# Designing a minibinder for Cfp30B

The target is the 27 kDa antigen Cfp30B from Mycobacterium.

Target sequence: MIGEAGSPVWHQLTTRDYRSVIDFYRQVFGWRTEQISDTDEFCYTTAWFDDQQLLGVMDGSSCLPEGVPSNWTIFFGAEDVDETLRVICDNGGSVVRAAENTPYGRLAAAADPMGVVFNLSSLQA

Starting binder sequence: GEEEEAEAEAALRELLDAVDSEENKEKIRRLYRAIRRNHDRFFKKGDPDAPYIIRAMWQIVQILARLLTEEEQPLLRRWYRLAIQ

This is the structural model for those sequences.
């Protein structure tokens, strides 16, 4: 896990074409993948880079709204998610989803001043 | 526990009762089934893959919230918070 504040700590592809897109990235980049959930309700695969998993691919075919394309999202690390949200707002960004605790970290979503959404994840969870 | 599960189930019923769209109800039910199928593996047992699953399901909640009204969104988030305990 990349553990510095402000660095990307996770990347997620949400896709309507789960199996084909995994095959595409395996062919293009040689990704070494591990499918960690394979159920009708939830399919998820991670990719290994040396001894780190840095990204996941989620089947979004049953949750993505009509007209919303498959997309990449980024989680940036923050030492203090709440303070980072305050700084985002002071600099023209906005809160998209208020911070909440999970068993494995404090997560939030925000947007830059142009409306581009990104996520935050605590480093200390 | 039995008490936490009952509270999550009650929150789910309240959420589903409030949501008008059958399509959106089904999306919520699919997330519920995903959480239940993975609960012991990913939320309580320290599975090394659990952080990835939690981020993914958290993201599904964010996607679904965009489909819901401002009044429905807090119900979704409350239910999810209870469901992952």
């Amino acid at each position: 896990m990349i553990g510095e504040a402000g660095s990307p700590v996770w990347h997620q592809l949400t896709t309507r074409d789960y199996r084909s897109v995994i095959d595409f990235y395996r062919q293009v980049f040689g990704w070494r993948t591990e499918q960690i959930s394979d159920t009708d309700e939830f399919c998820y695969t991670t990719a290994w880079f040396d001894d780190q998993q840095l990204l996941g691919v989620m089947d979004g075919s049953s949750c993505l709204p009509e007209g919303v394309p498959s997309n990449w999202t980024i989680f940036f690390g923050a030492e203090d998610v709440d303070e980072t949200l305050r700084v985002i707002c002071d600099n023209g960004g906005s809160v998209v989803r208020a911070a909440e605790n999970t068993p494995y970290g404090r997560l939030a979503a925000a947007a830059d001043p142009m409306g581009v959404v990104f996520n935050l994840s605590s480093l200390q969870a | 526990g039995e008490e936490e599960e009952a509270e999550a189930e009650a929150a789910l019923r309240e959420l589903l009762d409030a949501v008008d769209s059958e399509e959106n109800k089904e999306k919520i039910r699919r997330l519920y089934r995903a959480i239940r199928r993975n609960h012991d593996r990913f939320f309580k047992k320290g599975d090394p893959d659990a952080p990835y699953i939690i981020r993914a399901m958290w993201q599904i909640v964010q996607i679904l919230a965009r489909l819901l009204t401002e009044e429905e969104q807090p119900l979704l988030r409350r239910w999810y918070r209870l469901a992952i305990q």

All structures and outcomes here come from model predictions rather than experiments.

## p.Tyr52Leu and p.Ala56Met

What are p.Tyr52Leu and p.Ala56Met likely to do to binding? Likely diminish it sharply, so the starting binder remains the parent sequence, the best so far.

In the binder's third helix, Tyr52 touches target Trp10, Ile36 and Thr46 and hydrogen-bonds to Gln53; leucine keeps only Trp10. Ala56 sits against target Phe42 and Tyr44, and methionine also reaches Met58. The extra bulk may crowd that site, though either substitution could be responsible.

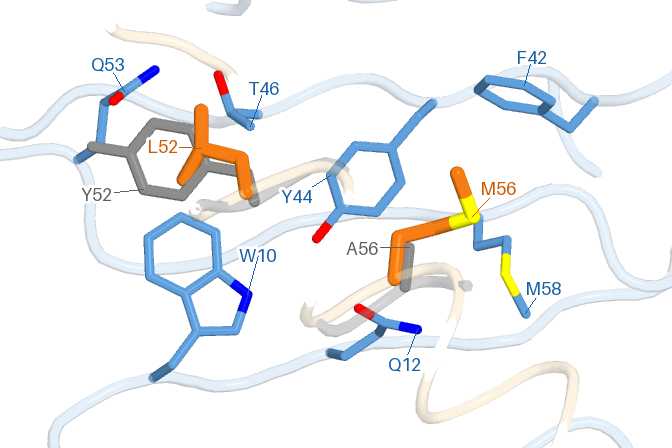
p.Tyr52Leu and p.Ala56Met near target Trp10, Phe42, Tyr44 and Gln53, with old side chains gray, new ones orange and target residues blue. Dashes in these pictures mark polar contacts in a single prediction; the text goes by what most predictions agree on, which may be fewer bonds.

## p.Phe43Ile and p.Gln59Val

For binding, is the p.Phe43Ile and p.Gln59Val variant an upgrade or a downgrade? A predicted upgrade, and it becomes the parent sequence.

In helix 3, Val59 trades glutamine's hydrogen bond to target Asn119 for contact with Gln12 and Phe75. A compact, nonpolar group plausibly suits that aromatic neighbor. In helix 2, Phe43 only grazes target Pro103 and isoleucine makes no lasting contact, but its contribution cannot be excluded.

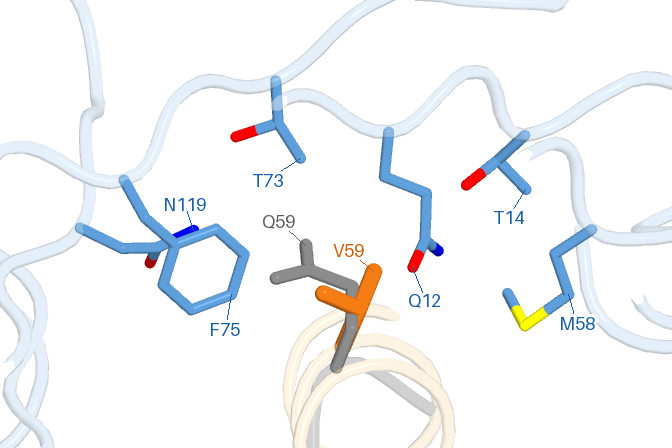
p.Gln59Val near target Gln12, Phe75 and Asn119.

## p.Ala50Pro and p.Ile60Val

Relative to the parent sequence, is the p.Ala50Pro and p.Ile60Val variant a tighter or a looser binder? Much looser, by prediction.

Both substitutions remove contacts from helix 3. Pro50 loses alanine's hold on target Tyr104. Ile60 spans target Phe42, Met58 and Cys63, whereas the shorter valine reaches only Met58, probably leaving a hydrophobic patch underfilled.

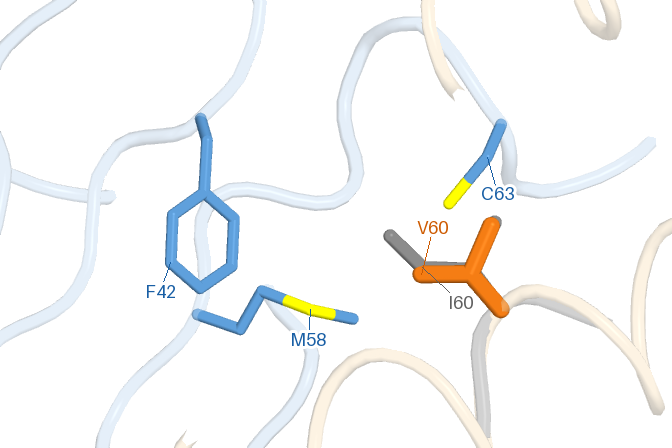
p.Ile60Val near target Phe42, Met58 and Cys63.

## p.Lys27Ile and p.Arg41Tyr

Do p.Lys27Ile and p.Arg41Tyr bring a gain of affinity? No, they reduce predicted affinity.

In helix 2, Lys27 and Arg41 hydrogen-bond to the target backbone at Ser62 and Ile36, respectively. Isoleucine instead touches target Cys63, and tyrosine finds no steady partner. Exposed backbone here seems better served by long, flexible hydrogen-bond donors.

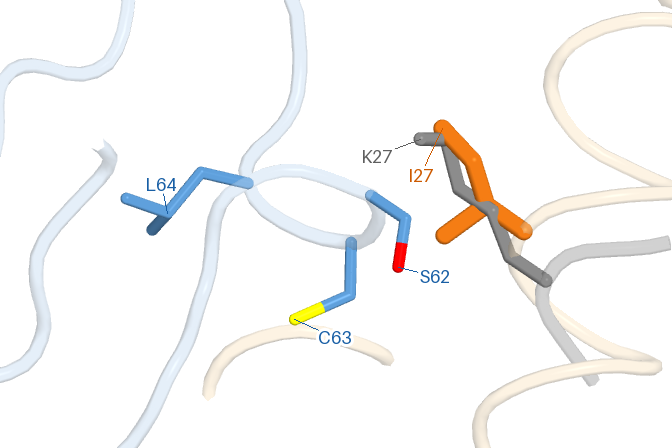
p.Lys27Ile near target Ser62, Cys63 and Leu64.

## p.Tyr52Pro and p.Arg77Val

What are p.Tyr52Pro and p.Arg77Val likely to do to binding? Likely enhance it, and this design becomes the parent sequence.

Pro52 keeps target Trp10 and Thr46 but gives up Ile36 and Gln53. Proline is often tolerated near a helix's start and may stiffen this one. In helix 4, Arg77 barely meets target Arg97, while valine rests against Arg97 and Glu100, and binder Gln73 gains a hydrogen bond to Arg97. Removing a positive charge near that arginine may help, but the substitutions share the credit.

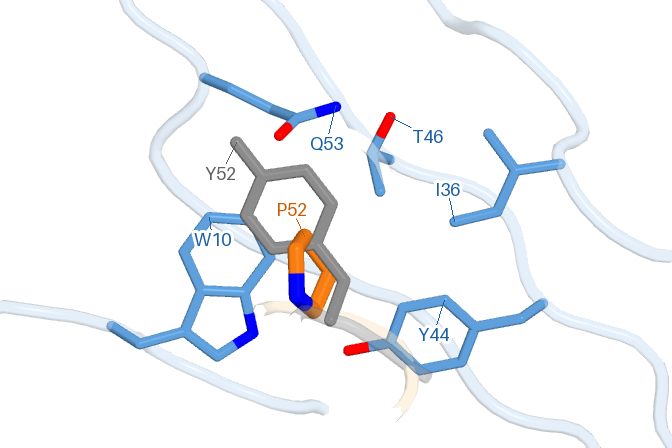
p.Tyr52Pro near target Trp10, Ile36, Thr46 and Gln53.

## p.Ala56Gln and p.Arg81Lys

Is the p.Ala56Gln and p.Arg81Lys variant an upgrade or a downgrade? A large predicted downgrade.

Gln56 keeps target Phe42 and Tyr44, adds Met58 and hydrogen-bonds to Gln12. As with methionine, the added reach may mean crowding. Helix 4 suffers too: Lys81 touches target Glu100 without arginine's salt bridge, and binder Gln73 and Val77 lose their target contacts.

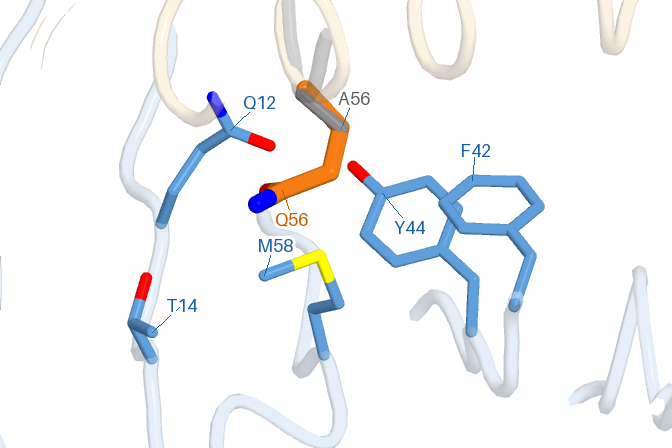
p.Ala56Gln near target Gln12, Phe42, Tyr44 and Met58.

## p.Pro48Phe and p.Leu67Tyr

Does the p.Pro48Phe and p.Leu67Tyr variant bind more tightly or more loosely? More loosely, the prediction says.

Binder loop position 48 only brushes target Gln53 with either residue. In helix 3, Tyr67 retains leucine's contact with target Pro65 and hydrogen-bonds to the Cys63 backbone, but binder Lys27 loses its bond to Ser62. That exchange may be unfavorable, or the loop may need proline's rigidity.

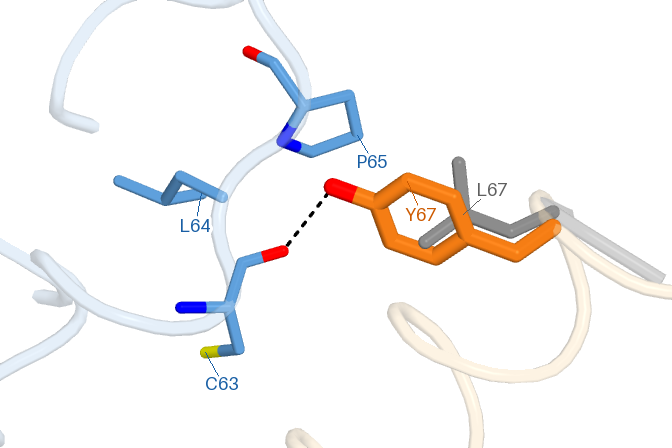
p.Leu67Tyr near target Cys63, Leu64 and Pro65.

## p.Arg55Phe and p.Gln85Asn

Do p.Arg55Phe and p.Gln85Asn raise affinity? No, predicted affinity is essentially unchanged, so the parent sequence stays.

In helix 3, Phe55 keeps arginine's contacts with target Trp10 and Phe75 and adds Leu107 and Ser121. At the binder's tail, Asn85 hydrogen-bonds to the backbone of target Asn101, where glutamine had no partner. Losses may offset these gains, as binder Gln73 and Val77 both release target Arg97.

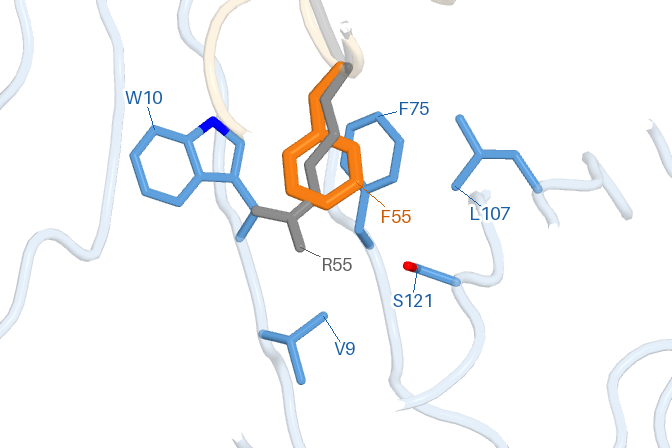
p.Arg55Phe near target Trp10, Phe75, Leu107 and Ser121.

## p.Gln62Trp and p.Leu67Ile

What are p.Gln62Trp and p.Leu67Ile likely to do to binding? Likely weaken it.

In helix 3, Gln62 meets target Arg97 and Ala109; tryptophan adds Val96, Val117 and a hydrogen bond to Asn119. Ile67 still touches target Pro65. However, binder Lys27 and Gln73 lose their hydrogen bonds, perhaps because the large ring or the branched isoleucine shifts the fit.

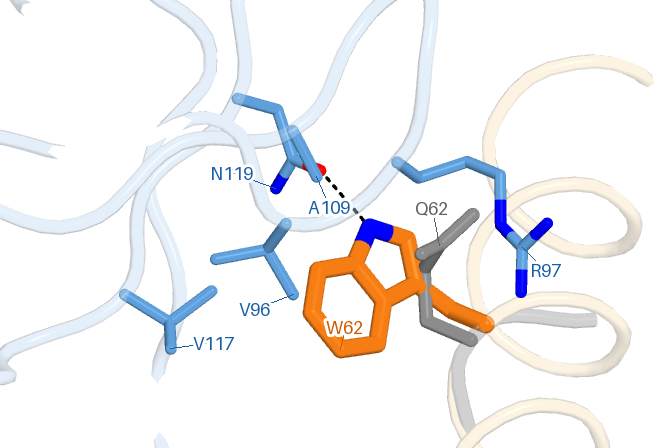
p.Gln62Trp near target Val96, Arg97, Ala109, Val117 and Asn119.

## p.Asp49Glu and p.Ile63Asn

Is the p.Asp49Glu and p.Ile63Asn variant a step up or down for binding? A predicted step down.

Both helix 3 positions keep their neighbors. Glu49, like aspartate, touches target Ile36 and holds a negative charge near Glu34. Asn63 still meets target Cys63, Leu64 and Pro65, but its polar amide probably suits this hydrophobic loop less well than isoleucine does.

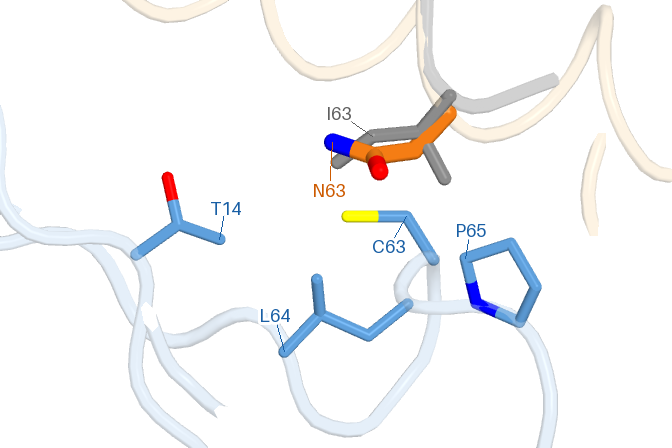
p.Ile63Asn near target Cys63, Leu64 and Pro65.

## p.Pro51Arg and p.Tyr80Phe

Is the p.Pro51Arg and p.Tyr80Phe variant tighter or looser than the parent sequence? Neither; predicted affinity roughly matches, and the parent sequence stays.

Early in helix 3, Arg51 preserves proline's contact with target Tyr104 and adds a hydrogen bond to its backbone. In helix 4, Phe80 loses tyrosine's faint contact with target Thr102 and Leu107. Both changes may be too peripheral to matter much.

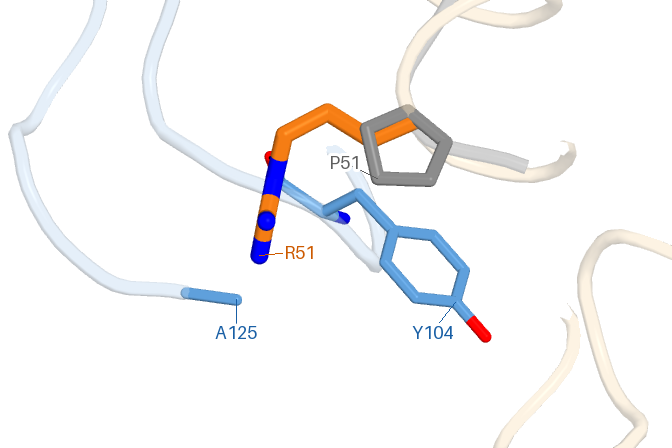
p.Pro51Arg near target Tyr104 and Ala125.

## p.Pro51Tyr and p.Arg55Met

Are p.Pro51Tyr and p.Arg55Met a gain-of-affinity pair? No, predicted affinity holds level, and neither is kept.

Binder Tyr51 leaves target Tyr104 for Trp10 and Gln124 and hydrogen-bonds to Ser121. Binder Met55 retains target Trp10 and Phe75 and adds Leu107, suggesting that covering these rings matters more than arginine's charge. Meanwhile, target Arg97 loses three binder partners and gains one.

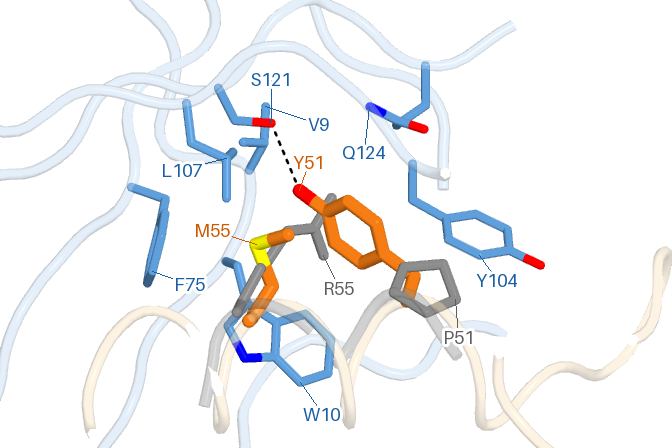
p.Pro51Tyr and p.Arg55Met near target Trp10, Phe75, Tyr104, Leu107 and Ser121.

## p.Ile53Phe and p.Arg55His

What are p.Ile53Phe and p.Arg55His likely to do to binding? Likely very little, so the parent sequence stands.

In helix 3, Phe53 keeps target Phe42 but loses isoleucine's contact with Ile36. His55 retains target Trp10 and Phe75, reaches Leu123 and hydrogen-bonds to Ser121. Position 55 again appears tolerant, although opposing effects could cancel.

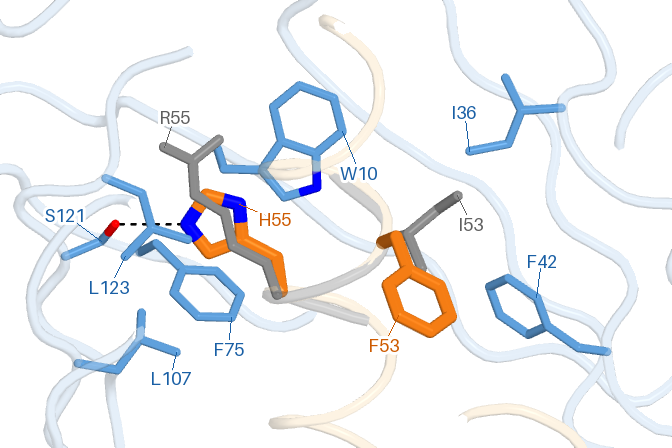
p.Ile53Phe and p.Arg55His near target Trp10, Ile36, Phe42, Phe75 and Ser121.

## p.Arg41Lys and p.Ile63Asn

Is the p.Arg41Lys and p.Ile63Asn variant an upgrade or a downgrade? A predicted downgrade.

Binder Lys41 keeps the charge but loses arginine's hydrogen bond to the backbone of target Ile36. Binder Asn63 again puts an amide against the target's hydrophobic loop. Its presence in two designs with lower predicted affinity casts suspicion on it without isolating it.

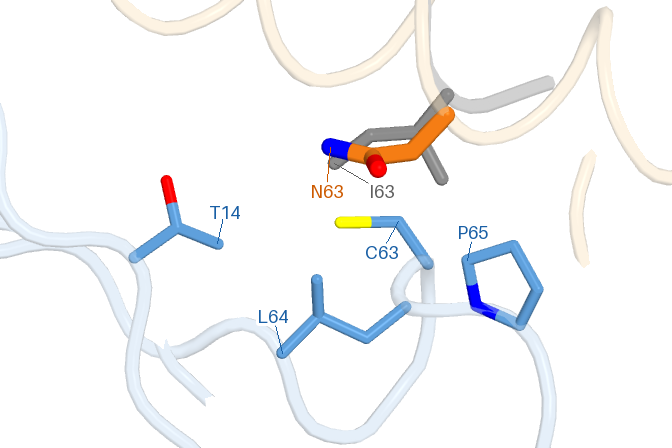
p.Ile63Asn beside target Thr14, Cys63, Leu64 and Pro65.

## p.Pro52Tyr and p.Val59Gln

Is the p.Pro52Tyr and p.Val59Gln variant a tighter or a looser binder? Looser, as modelled.

Both substitutions restore starting residues. Tyr52 regains target Ile36 and Gln53, while Gln59 hydrogen-bonds to target Gln12 and still touches Phe75. Yet binder Trp58 and Gln73 lose hydrogen bonds to target Asn119 and Arg97. At least one of Pro52 and Val59 therefore seems useful, perhaps by seating the helix better.

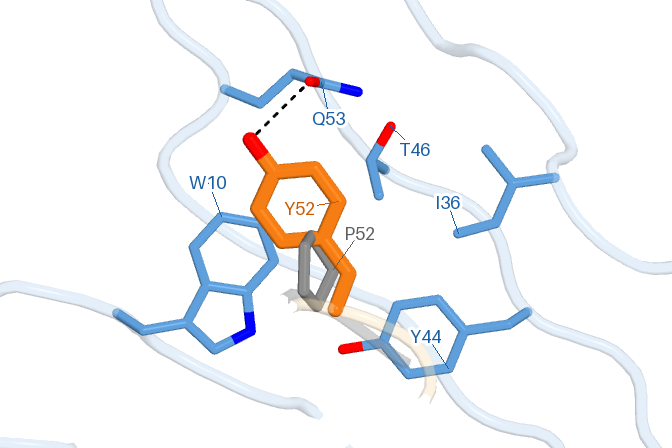
p.Pro52Tyr near target Trp10, Ile36, Thr46 and Gln53.

## p.Lys44Arg and p.Ile53Leu

Do p.Lys44Arg and p.Ile53Leu improve affinity? No, predicted affinity is about the same, and the parent sequence is retained.

Binder loop residue 44 keeps its backbone hydrogen bond to target Tyr104, and Leu53 touches target Ile36 and Phe42 just as isoleucine does. Similar chemistry and preserved contacts fit the level outcome.

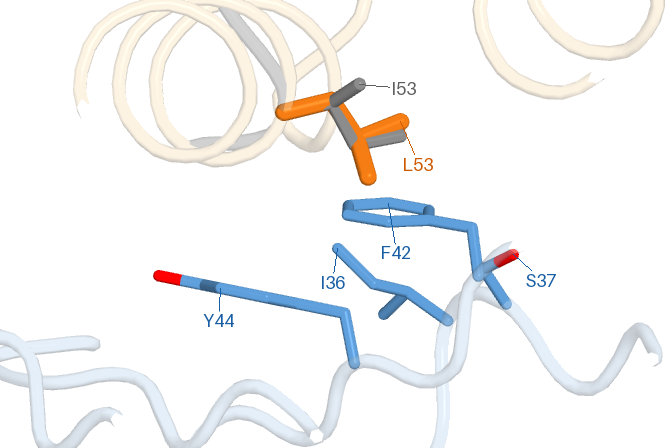
p.Ile53Leu near target Ile36, Ser37, Phe42 and Tyr44.

## The best design

The best design carries p.Phe43Ile, p.Tyr52Pro, p.Gln59Val and p.Arg77Val. It is predicted to bind better than the starting binder, with a confidently modelled interface.

Final binder sequence: GEEEEAEAEAALRELLDAVDSEENKEKIRRLYRAIRRNHDRFIKKGDPDAPPIIRAMWVIVQILARLLTEEEQPLLVRWYRLAIQ

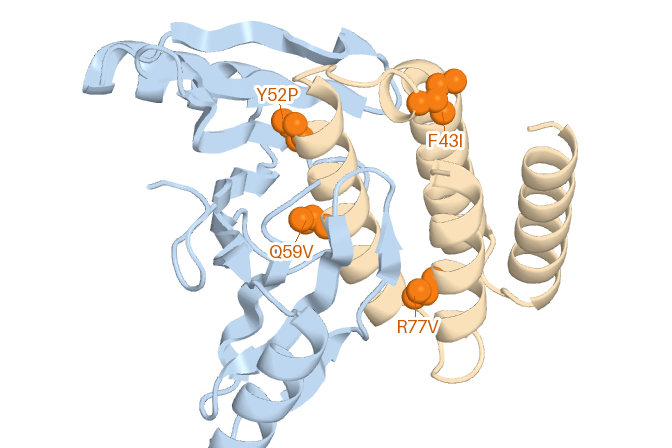
The final complex, with the target pale blue, the binder pale orange and side chains that differ from the start as orange spheres.

## What this target wants

Because substitutions come in pairs, single-position preferences are inferences. The predictions favor a largely nonpolar face on binder helix 3: small Ala56 against target Phe42 and Tyr44, Val59 by Phe75, Pro52 by Trp10 and Ala50 by Tyr104. Binder Ile60 and Ile63 cover the hydrophobic surface around target Met58 and Cys63, with Leu67 beside Pro65. Binder Trp58, never varied, spans target Phe75, Arg97 and Leu107. Binder positions 51, 53 and 55 accept several side chains without a clear gain.

Around this core, the predictions favor binder Lys27 and Arg41 as donors to the target backbone, with the untested Arg33 and Arg37 pairing with target Glu41. On helix 4, they favor Gln73 and uncharged Val77 by target Arg97, and Arg81 opposite Glu100.

They argue against enlarging binder positions 56 or 62, shortening 60, making 63 polar or giving up the flanking hydrogen bonds and salt bridges. Extra contacts alone are a poor guide to predicted affinity, since they often come with losses elsewhere.